# Designing a minibinder against a Strongyloidea bromodomain protein

The target, a bromodomain-containing protein from Strongyloidea, has this sequence: MSDAIEKLSVRDTVEPFAYPVSLEAFPDYAANIDYPVDLDTIANRLRSGFYRRLKSLHQDIRHIAIAAEQFNEPTSAIVRNSRVVVETLIRFSR

The starting design is a 93-residue minibinder: SRMHRAIEDFIIAFLDSLKALRRRRSMSDEAVEAIFESLLDRARELRAAAEDLAEDDDVDPEEAAERLDFIDELIDFLERQIERARRRIRREQ

Co-folded model of the target and the binder:
Amino acid sequence: MSDAIEKLSVRDTVEPFAYPVSLEAFPDYAANIDYPVDLDTIANRLRSGFYRRLKSLHQDIRHIAIAAEQFNEPTSAIVRNSRVVVETLIRFSR
Amino acid sequence: SRMHRAIEDFIIAFLDSLKALRRRRSMSDEAVEAIFESLLDRARELRAAAEDLAEDDDVDPEEAAERLDFIDELIDFLERQIERARRRIRREQ
């Protein structure tokens, strides 16, 4: 049984990535992050047919972890959780 | 393709479910059950598409088997969440 699937259902694992990072709460976020993206934005793009190729979807998903790595300490829980989220979603679609 | 559409449908349903479960404390057990039942329906469509793809001569049989195994783990997890919710509903009746 995959620990990744069970971890993904835990609210705290996914919560930091569910919606766009608040620029009110983190005003320097946009200056530090090359490509901000979140799960809600990806879902809306899927619904609208934005992704024409699976590769494009995967690139957006991977940017969740890239942004977390750019803004946070490499050993932090948020970076580890971002990698779990990305790995699991990519596995669903590989 | 069928597999591509099944992946997109599952990911959309999964992300919508995570958004709903953010308010899990205020949700009835019936609402929680319904969320996991919807995900299970999408996971079963994903499995059916993966089975069709596995019969394609161009697909590596080992990759196809690994994909089906992962989807079966997902289905097992979802069935457990549904049963947990159903047990809570029965205790409240």
């Amino acid at each position: 049984m995959s620990d990744a699937i069970e971890k993904l259902s835990v609210r705290d694992t996914v919560e930091p990535f569910a919606y766009p990072v608040s620029l009110e709460a983190f005003p320097d976020y946009a200056a530090n992050i090359d490509y901000p993206v979140d799960l809600d934005t990806i879902a809306n793009r899927l619904r609208s047919g934005f992704y024409r190729r699976l590769k494009s979807l995967h690139q957006d998903i991977r940017h969740i972890a890239i942004a977390a790595e750019q803004f946070n300490e490499p050993t932090s829980a948020i970076v580890r959780n971002s990698r779990v989220v990305v790995e699991t979603l990519i596995r669903f679609s590989r | 393709s069928r597999m591509h559409r099944a992946i997109e449908d599952f990911i959309i349903a999964f992300l919508d479910s995570l958004k709903a479960l953010r308010r899990r404390r205020s949700m009835s057990d019936e609402a929680v059950e319904a969320i996991f039942e919807s995900l299970l329906d999408r996971a079963r469509e994903l499995r059916a598409a993966a089975e069709d793809l596995a019969e394609d001569d161009d697909v590596d049989p080992e990759e196809a088997a690994e994909r089906l195994d992962f989807i079966d783990e997902l289905i097992d997890f979802l069935e457990r969440q549904i049963e947990r919710a159903r047990r809570r509903i029965r205790r409240e009746q």

The site is mostly helical. Its hydrophobic residues include the target's I5, L8, L46, L89 and F92, and its charged ones include R11, E15, D40 and R47. The binder meets it mainly with its first and third helices.

Every structure and binding effect here is computed, not measured. Each round makes replacements in the binder, starting from the running best and being compared with it.

## Round 1: E73F

Binder E73 touches target M1 and hydrogen-bonds to the backbone of S2. What does phenylalanine do here? Computed binding goes down, and the model cannot place the binder with confidence. Phenylalanine's side chain cannot accept a hydrogen bond, which may explain the drop.

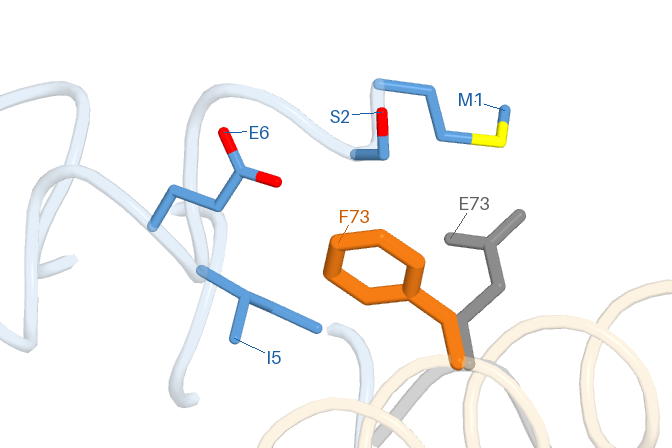
E73F near target M1, S2, I5 and E6, with the old side chain gray, the new one orange and the target's residues blue. In every panel, a dashed line is a polar contact in that particular model; a bond that most other predictions lack is treated as absent in the text.

## Round 2: K19L

Binder K19 touches target Y19 and forms a salt bridge with D40, but also lies near the positive R47. How does leucine compare? Predicted affinity increases, and K19L enters the running best. The leucine rests against target A18, Y19 and D40, while binder L18 reaches target L8. Better packing and relief from repulsion probably outweigh the lost bridge.

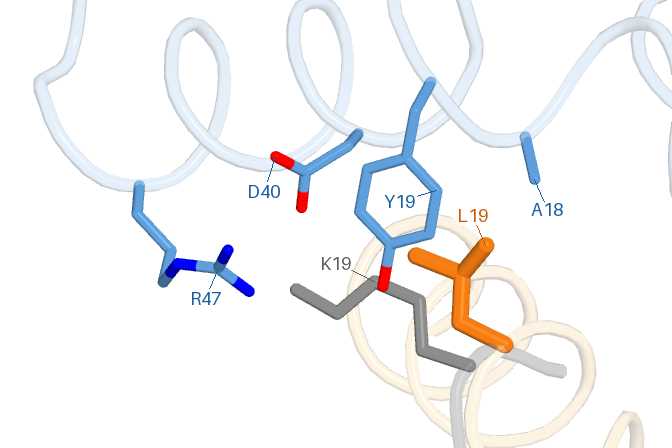
K19L with target A18, Y19, D40 and R47.

## Round 3: R25Q

Binder R25 sits near target R11, another positive charge. What happens with neutral glutamine? The replacement is predicted to be tolerated, without a gain, and is not kept. Glutamine only grazes R11, and the repulsion it removes seems to cost little.

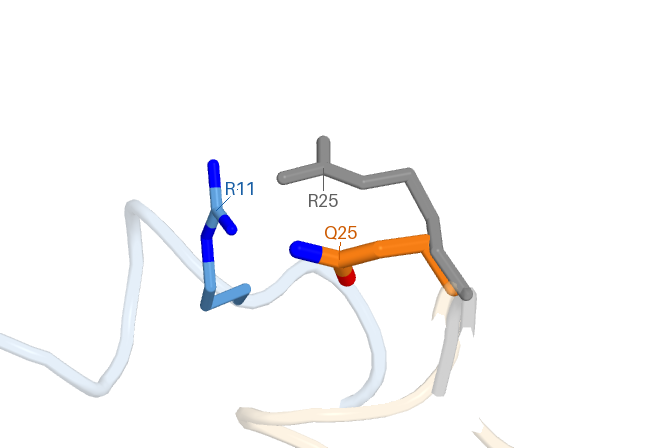
R25Q beside target R11.

## Round 4: R25T

How does the shorter threonine fare in place of that same arginine near target R11? Computed binding is about the same, so R25 stays. Threonine makes no lasting target contact, again suggesting that this position contributes little.

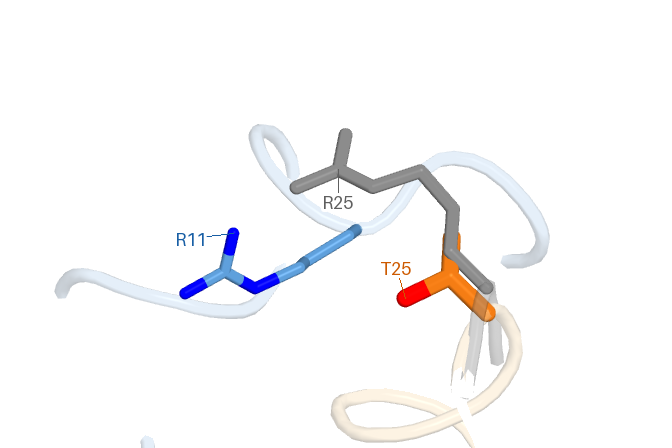
R25T beside target R11.

## Round 5: L18E

Binder L18 lies against target L8 and V14. What follows if it becomes glutamate? The design is far less likely to bind, by the model, and has no reliable placement. Burying a charge against two hydrophobic side chains is probably costly.

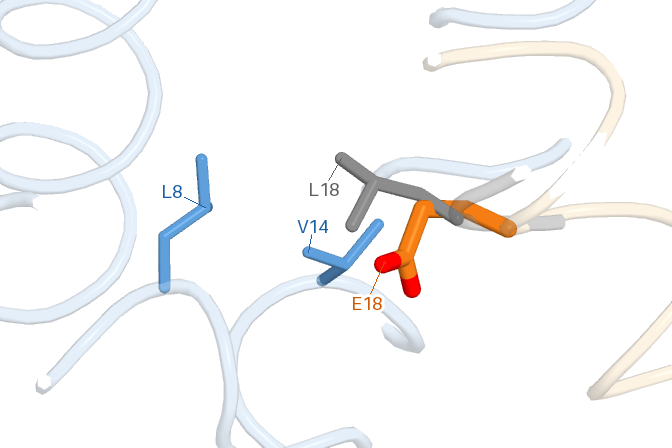
L18E with target L8 and V14.

## Round 6: F70I/F77Y

Binder F70 contacts target M1, I5, R91 and F92, while binder F77 contacts I5 and E6. What comes of isoleucine and tyrosine, respectively? Predicted affinity holds about level, and the pair is set aside. I70 only brushes target M1, R91 and R94, Y77 keeps I5, and binder I11 gains target S93. The contacts do not explain why thinner packing costs so little.

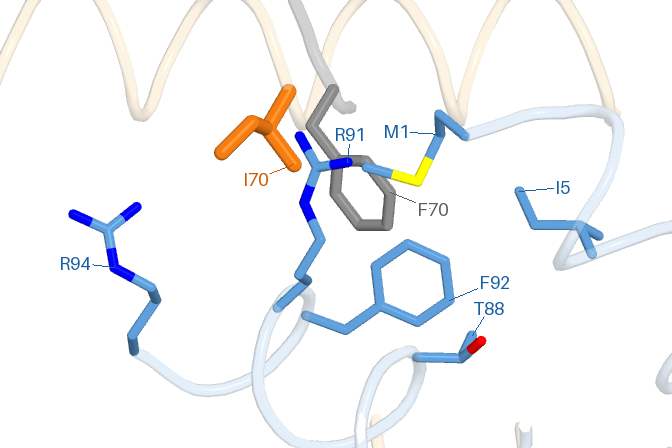
F70I with target M1, I5, T88, R91, F92 and R94.

## Round 7: S17T

Binder S17 makes no persistent target contact. What is the effect of threonine? Computed binding goes up sharply, and S17T is carried forward. T17 also stays clear of the target, but binder F14 and F70 now reach target T88, and binder I71 reaches F92. The extra methyl group may act indirectly, adjusting how the binder's helices sit together.

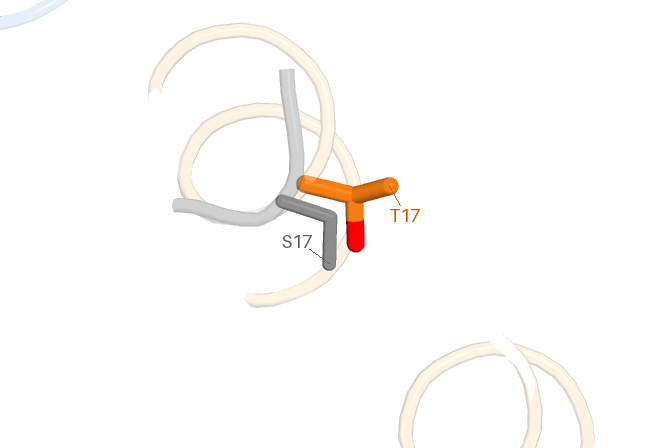
S17T, with no target residue close enough to draw.

## Round 8: I71V

Binder I71 leans on target F92. How does valine, one carbon smaller, perform? It gives a much poorer predicted binder. Valine no longer holds F92, binder H4 loses target R53, and binder F70 exchanges target T88 for M1. The smaller side chain may let the third helix shift.

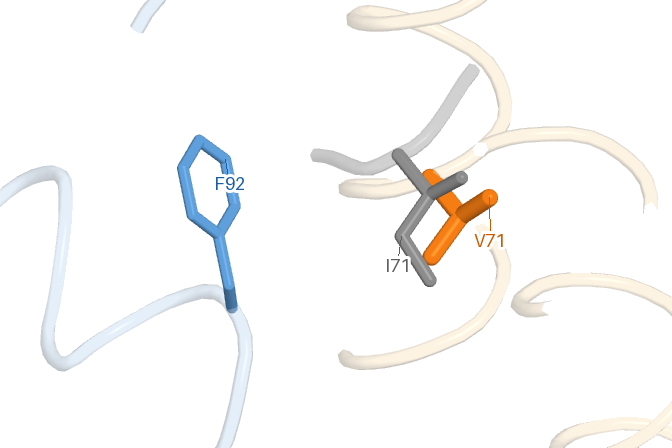
I71V beside target F92.

## Round 9: L15F

Binder L15 nestles among target L39, I42, A43 and L89. What does a phenylalanine ring do there? It is predicted to be very damaging. The ring touches the same four residues, but binder H4, F70 and I71 lose target R53, T88 and F92, respectively. Its bulk probably nudges the whole binder out of position.

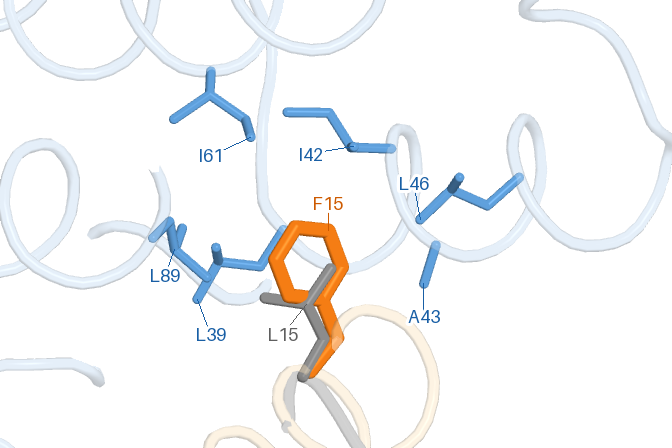
L15F among target L39, I42, A43, L46, I61 and L89.

## Round 10: E8G

Binder E8 lies against target L46. What happens with glycine, which has no side chain? Predicted affinity decreases steeply. Glycine scarcely reaches L46, and binder L18 and R22 lose target L8 and A18. Lost packing by glutamate's carbon stem and glycine's tendency to loosen helices could both contribute.

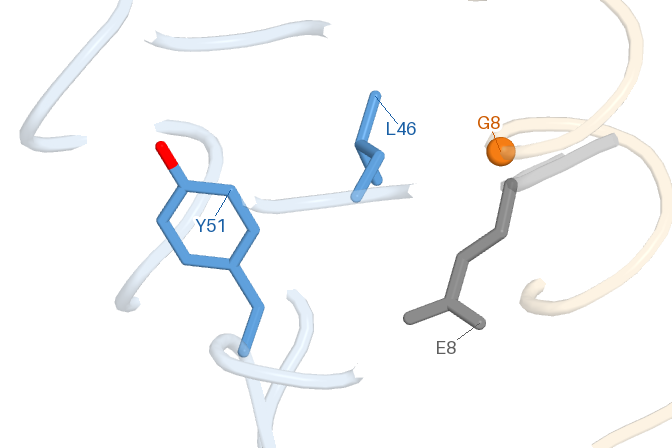
E8G near target L46 and Y51.

## Round 11: R22M

Binder R22 runs along target R11, E15, A18 and Y19, forming a salt bridge with E15. How does methionine compare? The variant is less likely to bind, by the model. Methionine touches R11, V14, E15 and A18, but this packing apparently cannot make up for losing the bridge and Y19.

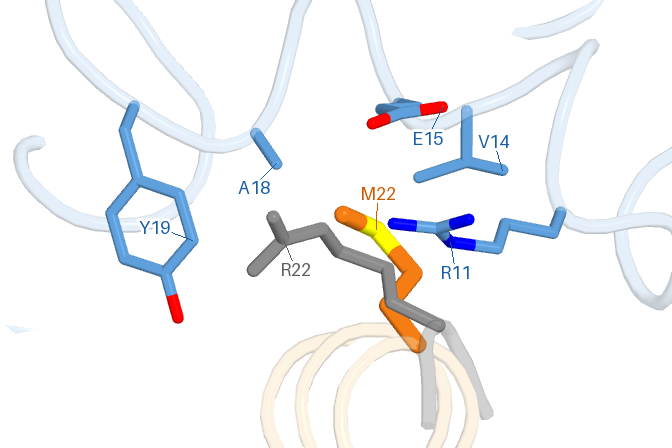
R22M with target R11, V14, E15, A18 and Y19.

## Round 12: F77M

Binder F77 covers target I5 and E6. What does flexible methionine do in its place? Computed binding goes down a long way. Methionine keeps only I5, and binder F70, I71 and E73 lose target T88, F92 and S2, respectively. A flat ring may help seat the third helix.

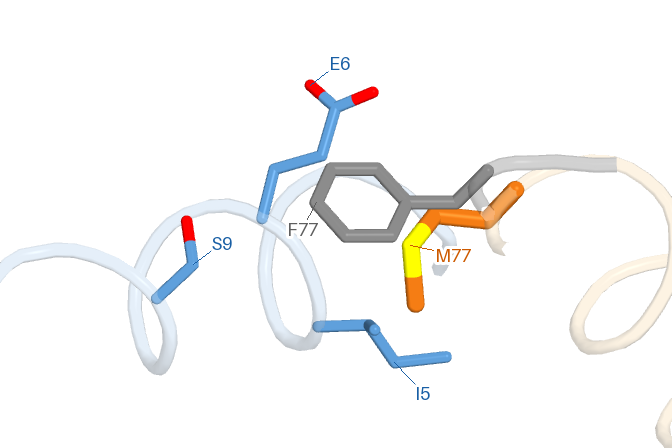
F77M near target I5, E6 and S9.

## Round 13: L21H/R22Y

Binder L21 touches target S9, and binder R22 pairs with target E15 while contacting R11, A18 and Y19. What results from histidine at 21 and tyrosine at 22? The pair is predicted to be highly damaging, leaving the binding arrangement uncertain. Tyrosine cannot form the salt bridge and histidine is more polar than leucine, so either could be responsible.

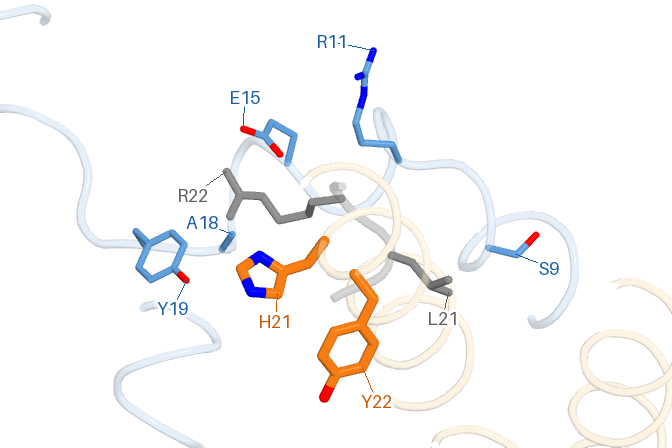
L21H/R22Y laid onto the earlier design's pose, with target S9, R11, E15, A18 and Y19.

## Round 14: I11L/L46I

Binder I11 contacts target L46 and L89, and the binder's own L46, in its second helix, touches target F92. What if these two isomers trade places? Predicted affinity decreases greatly. L11 meets target L57 and S93 instead, while binder I46, I71 and L74 all lose F92. Altered branching may disrupt the fit around that ring, though neither replacement is tested alone.

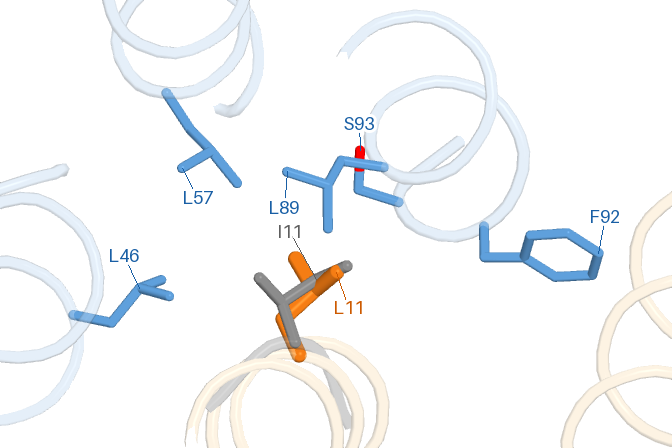
I11L with target L46, L57, L89, F92 and S93.

## Round 15: L21E

Binder L21 rests on target S9. How does glutamate fare here? The result is a far poorer predicted binder. Glutamate hardly meets S9, and although binder R23 gains a hydrogen bond to target Y19, the third helix loses contacts with target S2, T88 and F92. Leucine's hydrophobic bulk may support the binder's overall fit.

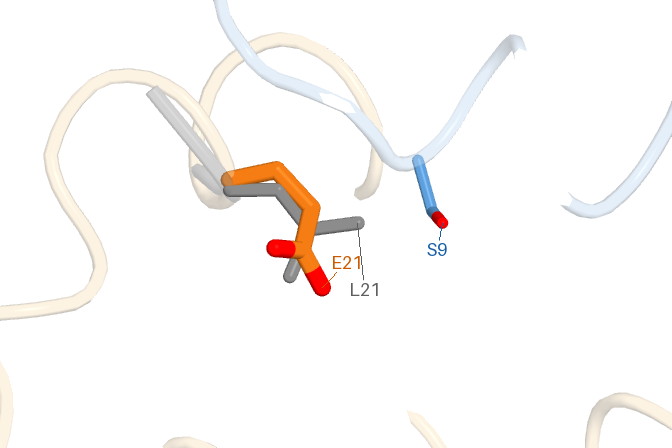
L21E beside target S9.

## Round 16: F77I

What does branched isoleucine do in place of binder F77, which contacts target I5 and E6? Computed binding goes down heavily. Only the I5 contact remains, and binder F70 and I71 lose target T88 and F92. Tyrosine also lost E6 yet was tolerated alongside F70I, so the aromatic ring seems more important than that contact.

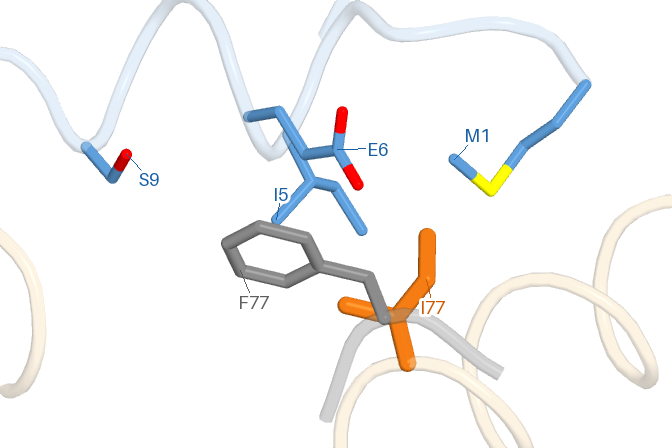
F77I with target M1, I5, E6 and S9.

## Round 17: D16P/F70Y

Binder D16 forms a salt bridge with target R47, and binder F70 fits against target I5, T88, R91 and F92. What do proline and tyrosine, respectively, bring? By the model, the design is much less likely to bind, and no convincing complex emerges. Proline removes the bridge and probably distorts the helix, but tyrosine's added hydroxyl could also contribute.

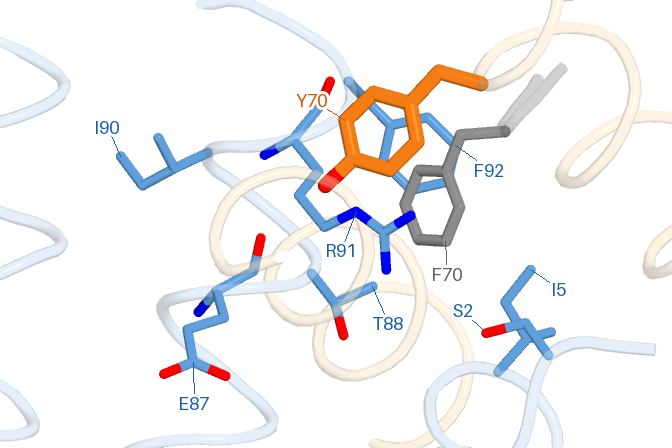
F70Y laid onto the earlier design's pose, near target I5, T88, R91 and F92.

## Round 18: I7V/L19I

Binder I7 touches target L54 and S93, and binder L19 touches target A18 and D40. How do valine and isoleucine compare with them? The pair is predicted to be tolerated, with no advantage, and is not adopted. V7 keeps both contacts, I19 meets target Y19, L39 and D40, and binder R67 gains target F92. Both positions appear to allow some variation in aliphatic shape.

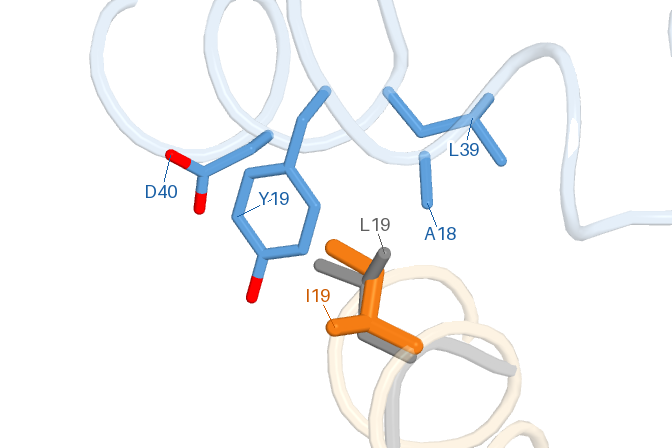
L19I with target A18, Y19, L39 and D40.

## Round 19: I11M/I12L

Binder I11 contacts target L46 and L89, while binder I12 contacts target L46 and R47. What comes of methionine at 11 and leucine at 12? The pair is predicted to be advantageous and becomes the running best. M11 keeps both partners, L12 adds target A43, and binder R67 gains target F92, although binder L15 loses L39 and I71 loses F92. Both new residues suit helices better than isoleucine and may fit more comfortably, but their contributions cannot be separated.

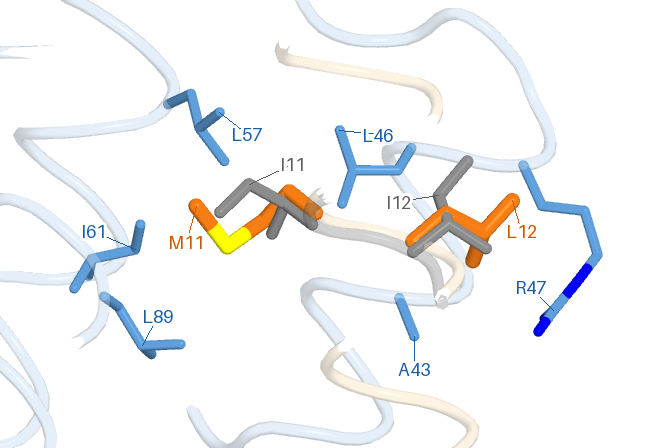
I11M/I12L with target A43, L46, R47, L57, I61 and L89.

## The final design

The best design overall carries I11M/I12L/S17T/K19L. It is a far better predicted binder than the start, with a confidently modelled interface.

Its sequence is: SRMHRAIEDFMLAFLDTLLALRRRRSMSDEAVEAIFESLLDRARELRAAAEDLAEDDDVDPEEAAERLDFIDELIDFLERQIERARRRIRREQ

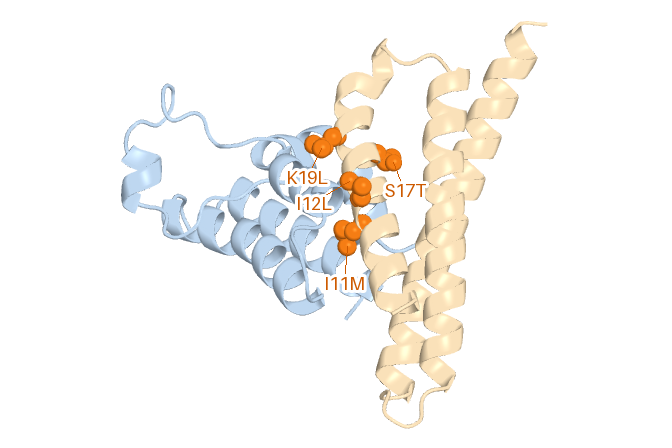
The final complex, with the target pale blue, the binder pale orange and side chains that differ from the start as orange spheres.

## What this target wants from a binder

The predictions favor a closely fitted hydrophobic face on the first helix. Binder M11, L12, F14, L15 and L18 together cover target L8, I42, A43, L46 and L89, while I7 meets L54 and F10 meets F92. Position 15 prefers leucine to a ring, and position 19 prefers an aliphatic residue to lysine near target R47. Threonine is favored over serine at 17, despite making no direct contact.

On the third helix, binder F70 and L74 sit against target I5 and F92, although F70 may be replaceable. The model favors isoleucine over valine at 71 and an aromatic residue at 77.

Among polar contacts, it favors keeping binder R22 opposite target E15 and binder E73 at the backbone of target S2. Binder D16 also bridges to target R47, but is never changed alone. Position 25 accepts neutral polar residues.

The predictions argue against glutamate at binder positions 18 and 21, glycine at 8 and probably proline at 16. They also caution against judging a replacement only by its own contacts, since large changes in computed binding often come with shifts elsewhere, especially around target T88 and F92.